How does a small protein grip a surface that combines an exposed β-strand edge with a neighboring helix bearing both small hydrophobic and charged side chains? The strand offers backbone hydrogen bonds, while the helix offers nonpolar surface and ion pairs that must compete with water. Our target, molybdopterin adenylyltransferase from Actinomycetes, poses this problem to an 87-residue minibinder. Every structure and outcome here is a computational prediction, and none comes from an experiment.

Target sequence: MENGINGVVITISDRCAQGIREDKSGPLAVERLAEFNVSCPPPIVVTDDIPNIQAAIRAALDDGARFIFTTGGTGVTPRDHTPEATKPFLETELPGIAEQIRAYGLQKTPLAGLSRALVGISGRGSEGALIVNAPGSTGGVKDSIAVVGPLIEHVLSQLVGSDHGA

Starting binder: MTVDVEVEILSGSSTTIKVEAEDGKKTTRTVKVDGKDYEVTIRSYANLFSDDPDVIYNIVIEVKDPDGYLLNLFDVKKDGTVTKVNN

Co-folded model of the target and the binder:
């Protein structure tokens, strides 16, 4: 039996939800997170509407997810609402980690600075989850997981008062 | 409260199912759409996601598909009116 971290990937894309674009970023995130002992079902696909994003996050938390990763909706287009949808779920923001992700992407493109992605925790305790917004591009997903992946176990250990894991 | 909701799958096909709305309820069912079976997870909440004061429940349905799960969200008013929140 695998004792991986229970994760959920949420793809936020009007076009993917409408079936007119193939989701490449969500499945990539699932694959890359497995390298860090995070086990995820296939991505949950939602439109860019705030209620729909929040419904996906709430459902993941209710199912006991300890890591929640969103891709899409982090820029400044009129449909980009992911940070606003996410913020009410964050007991505490981890802005340093969000800055690390942007700094990593800035080495490749100045456009990484447009990301409004949030990183934070839903709460302390064994039910708390680390929640990470990522850009919708496959490059943004790769950058986000390269930075946050090594940190996941340590963050979750702190939520339960331990640096040594589960 | 029992209401009818029209559940959409990724291909764009849909079917109508009956759902009992109740705060905190979660059920899993098999739903047939165009002759194919889909597992769906149905959740209901006392209104968490709508600013409309007439909405009393939200129904969240995840349609499990090998290519990714599509989320359907519905608002339910006290009079039984159902509105899908996917735009």

Each round makes one change to the incumbent, the best design so far, and is judged against it.

Round one is R43K. Binder Arg43, on strand 4, rests against target Ala59, hydrogen bonds to its backbone and forms a salt bridge with Asp63. The change is predicted to destabilize the complex greatly and is discarded. Lysine makes the same contacts, so they do not explain the loss.

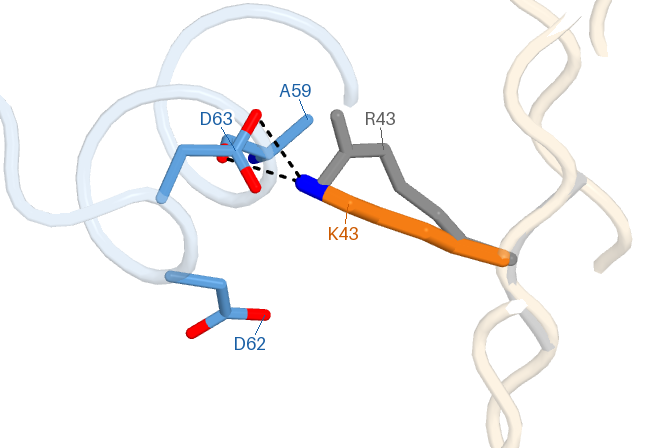
R43K near target Ala59, Asp62 and Asp63, with the old side chain in gray, the new one in orange and target residues in blue. These views use one predicted model apiece and draw its polar contacts as dashes; only those that persist from model to model count as bonds in the text.

Round two tries Y69R on binder strand 6. Tyr69 lies against target Pro41, Pro42 and Ile44, and its backbone pairs with Pro43 and Val45. The variant outperforms in silico and becomes the incumbent. Arginine preserves the pairing and the contacts with Pro41 and Ile44, and hydrogen bonds to the backbone of Pro42; binder Glu62 also now touches target Ile44. Arginine probably suits this spot because its aliphatic stem covers nonpolar surface while its tip can donate to an exposed carbonyl.

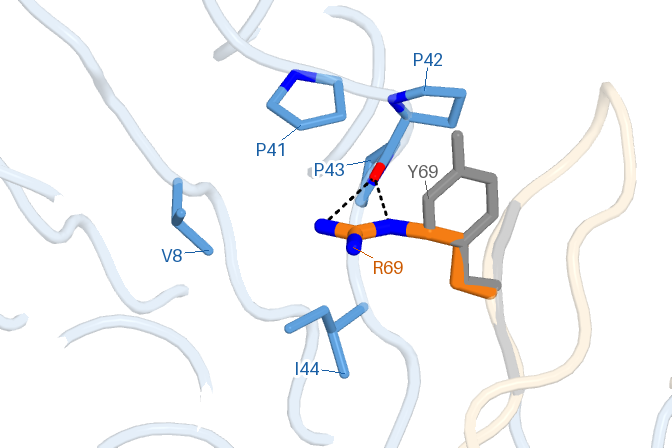
Y69R with target Val8, Pro41, Pro42, Pro43 and Ile44.

Round three, D67K, reverses the charge of binder Asp67, a loop residue with no lasting hold on the target. Predicted binding is essentially unchanged, and the incumbent stays. Lysine finds no partner either, which may be why the charge matters so little.

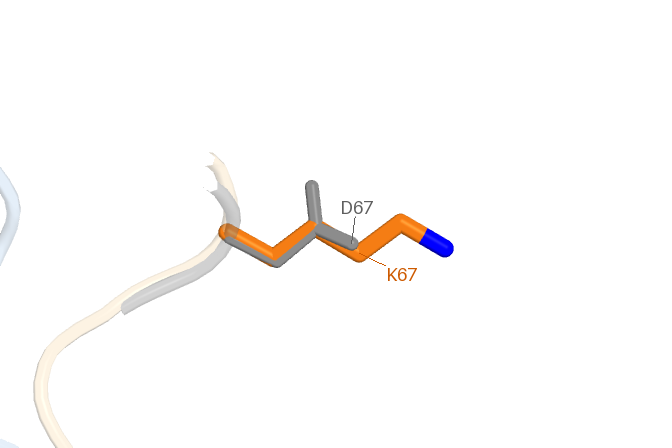
D67K, with no target residue near enough to draw.

Round four is R43F. In the incumbent, binder Arg43 touches target Ala59 and pairs with Asp63. The variant is predicted to bind much worse and is dropped. Phenylalanine lies against Ala59, Asp62 and Asp63 without a salt bridge. Elsewhere, binder Asn86 gains contacts with target Asp49 and Asn52, and binder Val85 leaves Pro51. A nonpolar ring is a poor neighbor for carboxylates, but lysine kept the charge and also fared badly. Something particular to arginine, perhaps its broad guanidinium group, seems to matter.

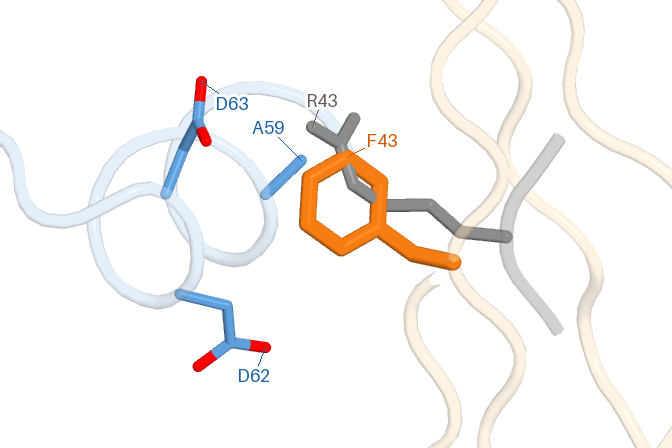
R43F facing target Ala59, Asp62 and Asp63.

In round five, G68V adds a side chain to binder Gly68, a loop residue that only grazes target Pro42, Pro43 and Val45. This change is predicted to stabilize the complex, and the incumbent now carries G68V/Y69R. Valine settles against Val45, and the backbone of binder Asn87 gains a hydrogen bond to target Asp49, although binder Val60 and Glu62 lose contact with Ala55 and Ile44, respectively. Plausibly, valine buries hydrophobic surface and stiffens the approach to the pairing strand.

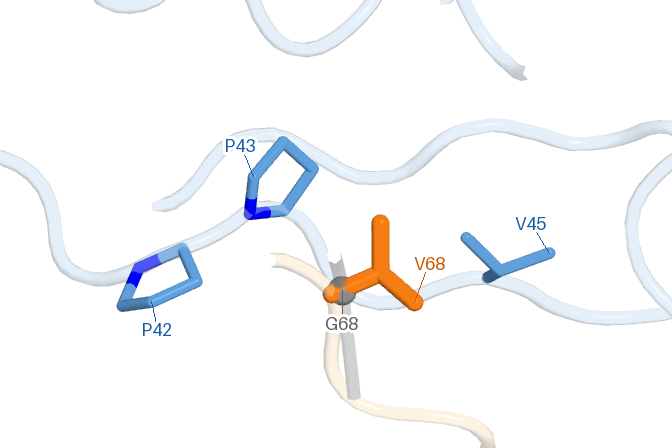
G68V beside target Pro42, Pro43 and Val45.

Round six tests L48F, where the binder's loop residue Leu48 leans on target Arg58. The variant performs on a par with the incumbent in silico and is not adopted. The ring contacts target Phe89 instead of Arg58, apparently an even trade.

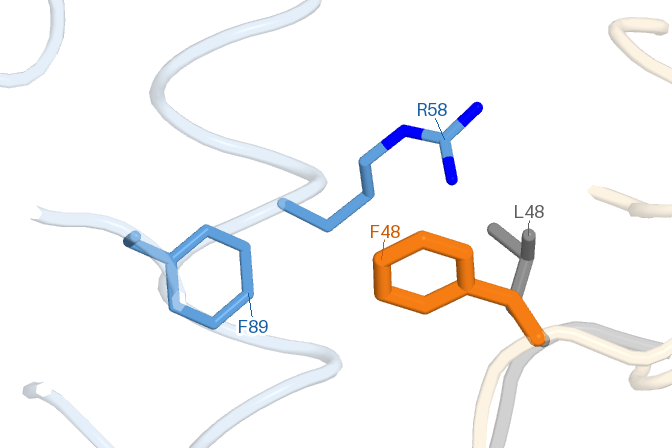
L48F with target Arg58 and Phe89.

Round seven, L70W, enlarges binder Leu70, which sits on strand 6 against target Ala17. The prediction hardly moves, so leucine stays. Tryptophan spans Cys16, Ala17 and Val45, and binder Leu10 reaches target Gly19. However, binder Leu71 loses Ala55, and the backbone hydrogen bonds from binder Val85 and Asn87 to Asn52 and Asp49 disappear. The local gains may be canceled by these losses.

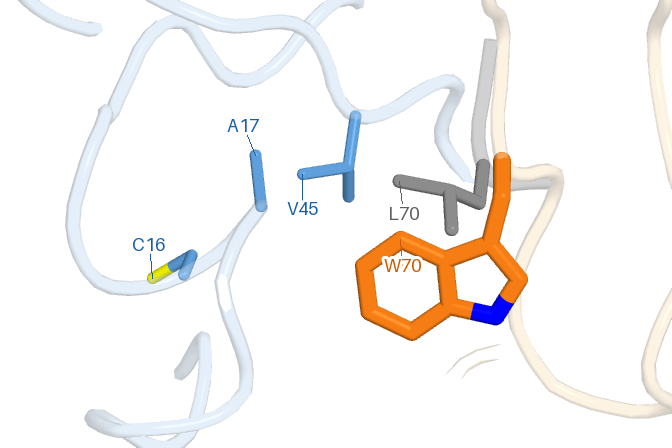
L70W alongside target Cys16, Ala17 and Val45.

Round eight brings F49V. From its loop, binder Phe49 covers Pro51, Gln54, Ala55 and Arg58 on the target helix. The variant underperforms in silico and is set aside. Valine makes no persistent contact with the target, and target Asp49 loses its hydrogen bond to binder Asn87 while gaining a contact with Asn86. Valine is probably too short to reach the surface that the ring covers.

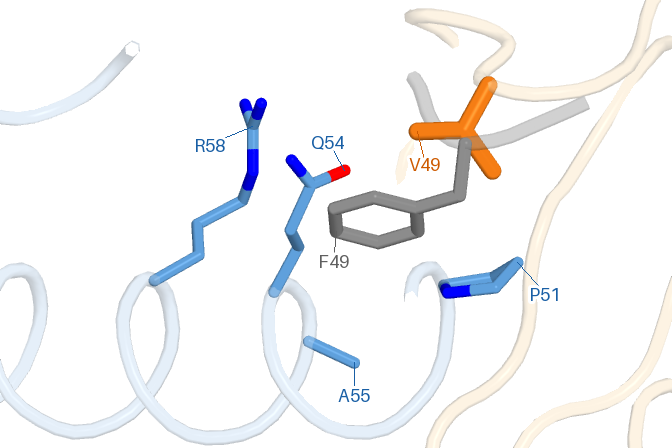
F49V opposite target Pro51, Gln54, Ala55 and Arg58.

Round nine is N87R, at the binder's C-terminus. Asn87 hydrogen bonds to target Asp14, touches Arg79 and bonds through its backbone to Asp49. The variant is predicted to bind neither better nor worse, and the incumbent stands. Only the backbone bond survives, which suggests that the other contacts contribute little.

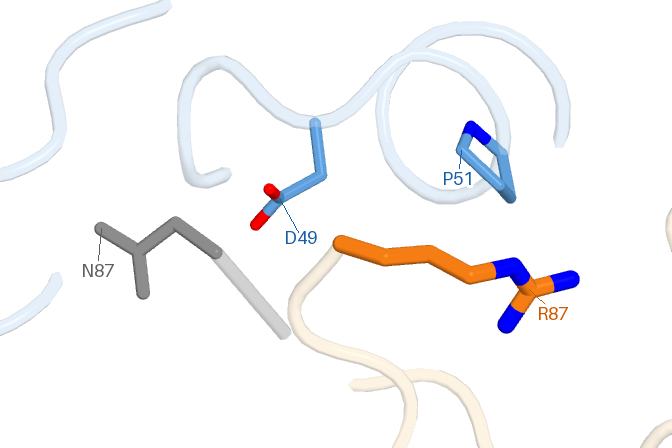
N87R near target Asp49 and Pro51, with the old binder superimposed on the new pose.

Round ten tries L71M on strand 6. Binder Leu71 nestles among target Ile44, Val46, Ala55 and Ala56, between strand and helix, and its backbone pairs with Val45. The computed outcome is a tie, so leucine remains. Methionine keeps everything except Ala55, and as a flexible hydrophobe of similar size it likely does much the same job.

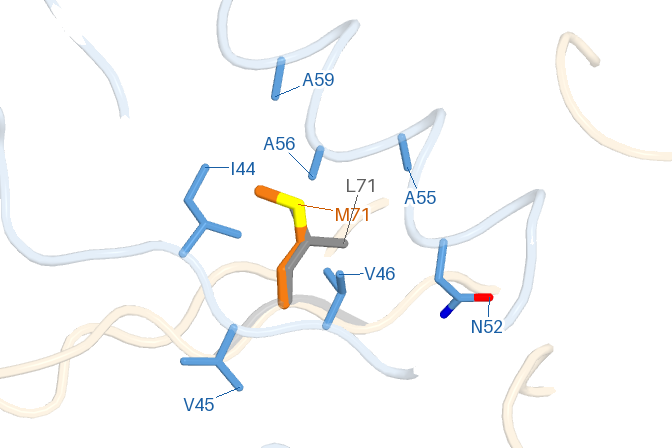
L71M among target Ile44, Val45, Val46, Asn52, Ala55, Ala56 and Ala59.

In round eleven, L10I alters a binder loop residue that merely brushes target Cys16, Ala17, Gln18 and Gly19. The change leaves predicted stability where it was and is not kept. Isoleucine is just as peripheral, so there is probably little to gain or lose, even though binder Leu71 slips off Ala55.

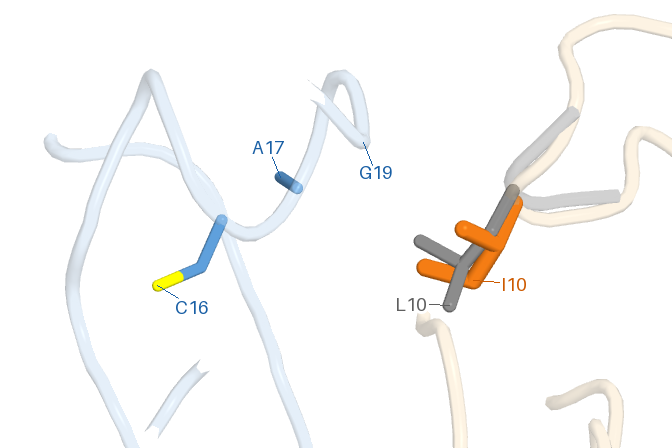
L10I near target Cys16, Ala17 and Gly19.

Round twelve, N87H, returns to binder Asn87 and its contacts with target Asp14, Asp49 and Arg79. The variant matches the incumbent in silico without displacing it. Like arginine, histidine retains only the backbone bond to Asp49, again implying that the side chain is secondary.

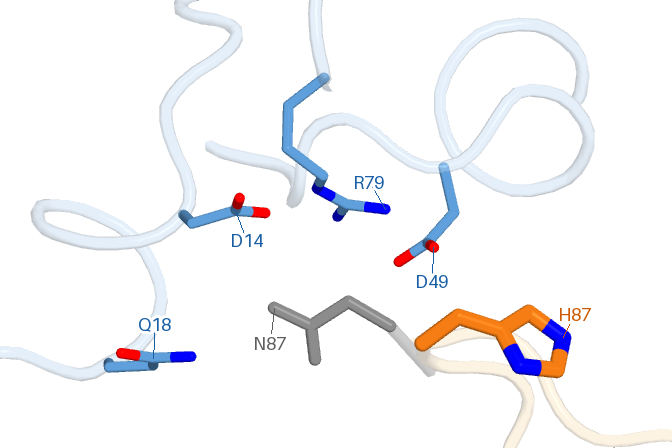
N87H with target Asp14, Gln18, Asp49 and Arg79.

Round thirteen, L71V, shortens binder Leu71, which bridges the target's Ile44 and Val46 and its helical Ala55 and Ala56. Predicted binding holds steady, and the incumbent is retained. Valine loses the alanines but keeps Ile44, Val46 and the pairing with Val45. Leucine, methionine and valine all share these strand contacts, so those are likely the ones that count.

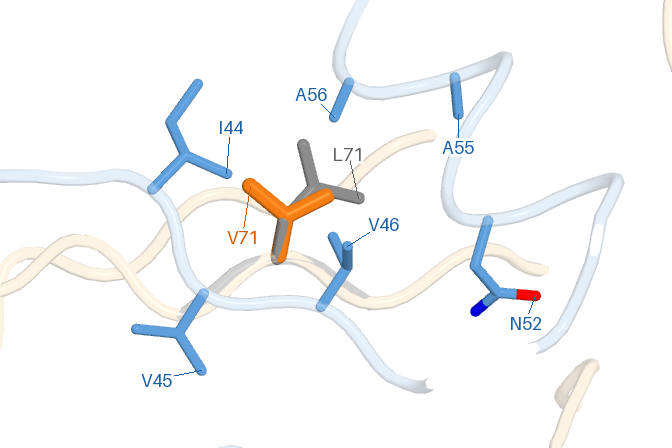
L71V among target Ile44, Val45, Val46, Asn52, Ala55 and Ala56.

Round fourteen is Y45E, on strand 4. Binder Tyr45 lies along target Arg58 and hydrogen bonds to Asp62. The change is predicted to destabilize the complex and is rejected. Glutamate loses these contacts and brings a negative charge close to Asp62, while binder Val85 and Asn87 lose their backbone bonds to the target. Repulsion and lost packing probably both contribute.

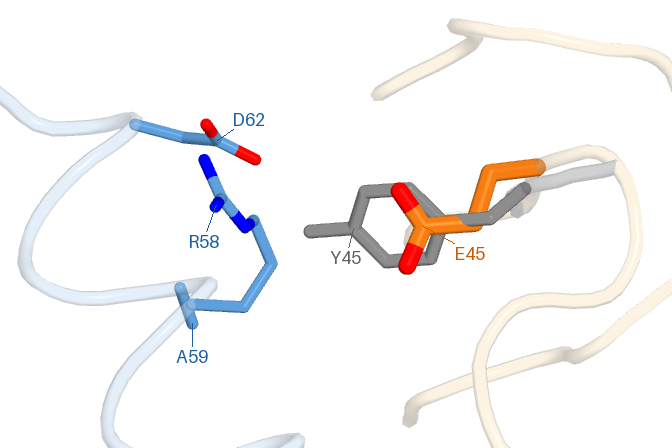
Y45E facing target Arg58, Ala59 and Asp62.

Round fifteen, D67E, lengthens binder Asp67, which now just skims target Pro42 and Pro43. No appreciable difference is predicted, and aspartate stays. Glutamate is equally marginal, consistent with a position that lies largely outside the interface.

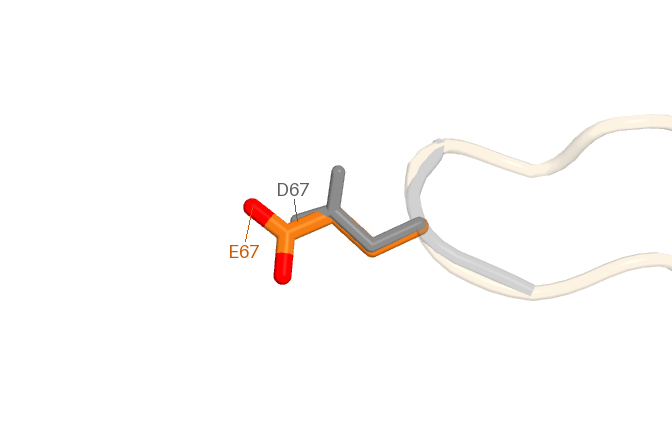
D67E, with no target residue close enough to be shown.

The best design overall carries G68V/Y69R. It is predicted to bind far better than the starting design, with a confidently modelled interface.

Its sequence: MTVDVEVEILSGSSTTIKVEAEDGKKTTRTVKVDGKDYEVTIRSYANLFSDDPDVIYNIVIEVKDPDVRLLNLFDVKKDGTVTKVNN

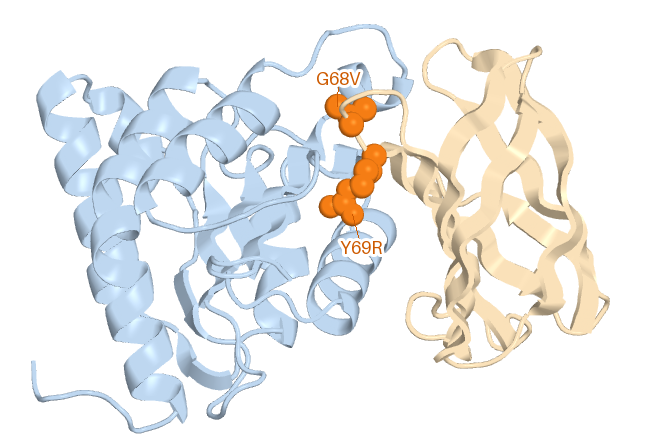
The whole final complex, with the target in pale blue, the binder in pale orange and the side chains that differ from the start as orange spheres.

What does this target want? Along its exposed strand, the predictions favor backbone pairing through binder positions 69 and 71. They prefer valine to glycine at 68, against target Val45, and arginine to tyrosine at 69, where it can reach the Pro42 backbone. At 71, leucine, methionine and valine all serve as a hydrophobe against target Ile44 and Val46.

Along the helix, they favor arginine at binder position 43 opposite target Asp63, tyrosine at 45 to meet Arg58 and Asp62, and a large hydrophobe such as phenylalanine at 49 to cover the surface from Pro51 to Arg58. Binder Lys26 also pairs with Asp63, and Leu73 and Val85 cover the start of the helix, though none of these is varied. Binder positions 10, 48, 67, 70 and 87 tolerate the substitutions tried, without predicted gain. The predictions argue against replacing Arg43, even with lysine, against shrinking Phe49, and against placing an acid beside target Asp62.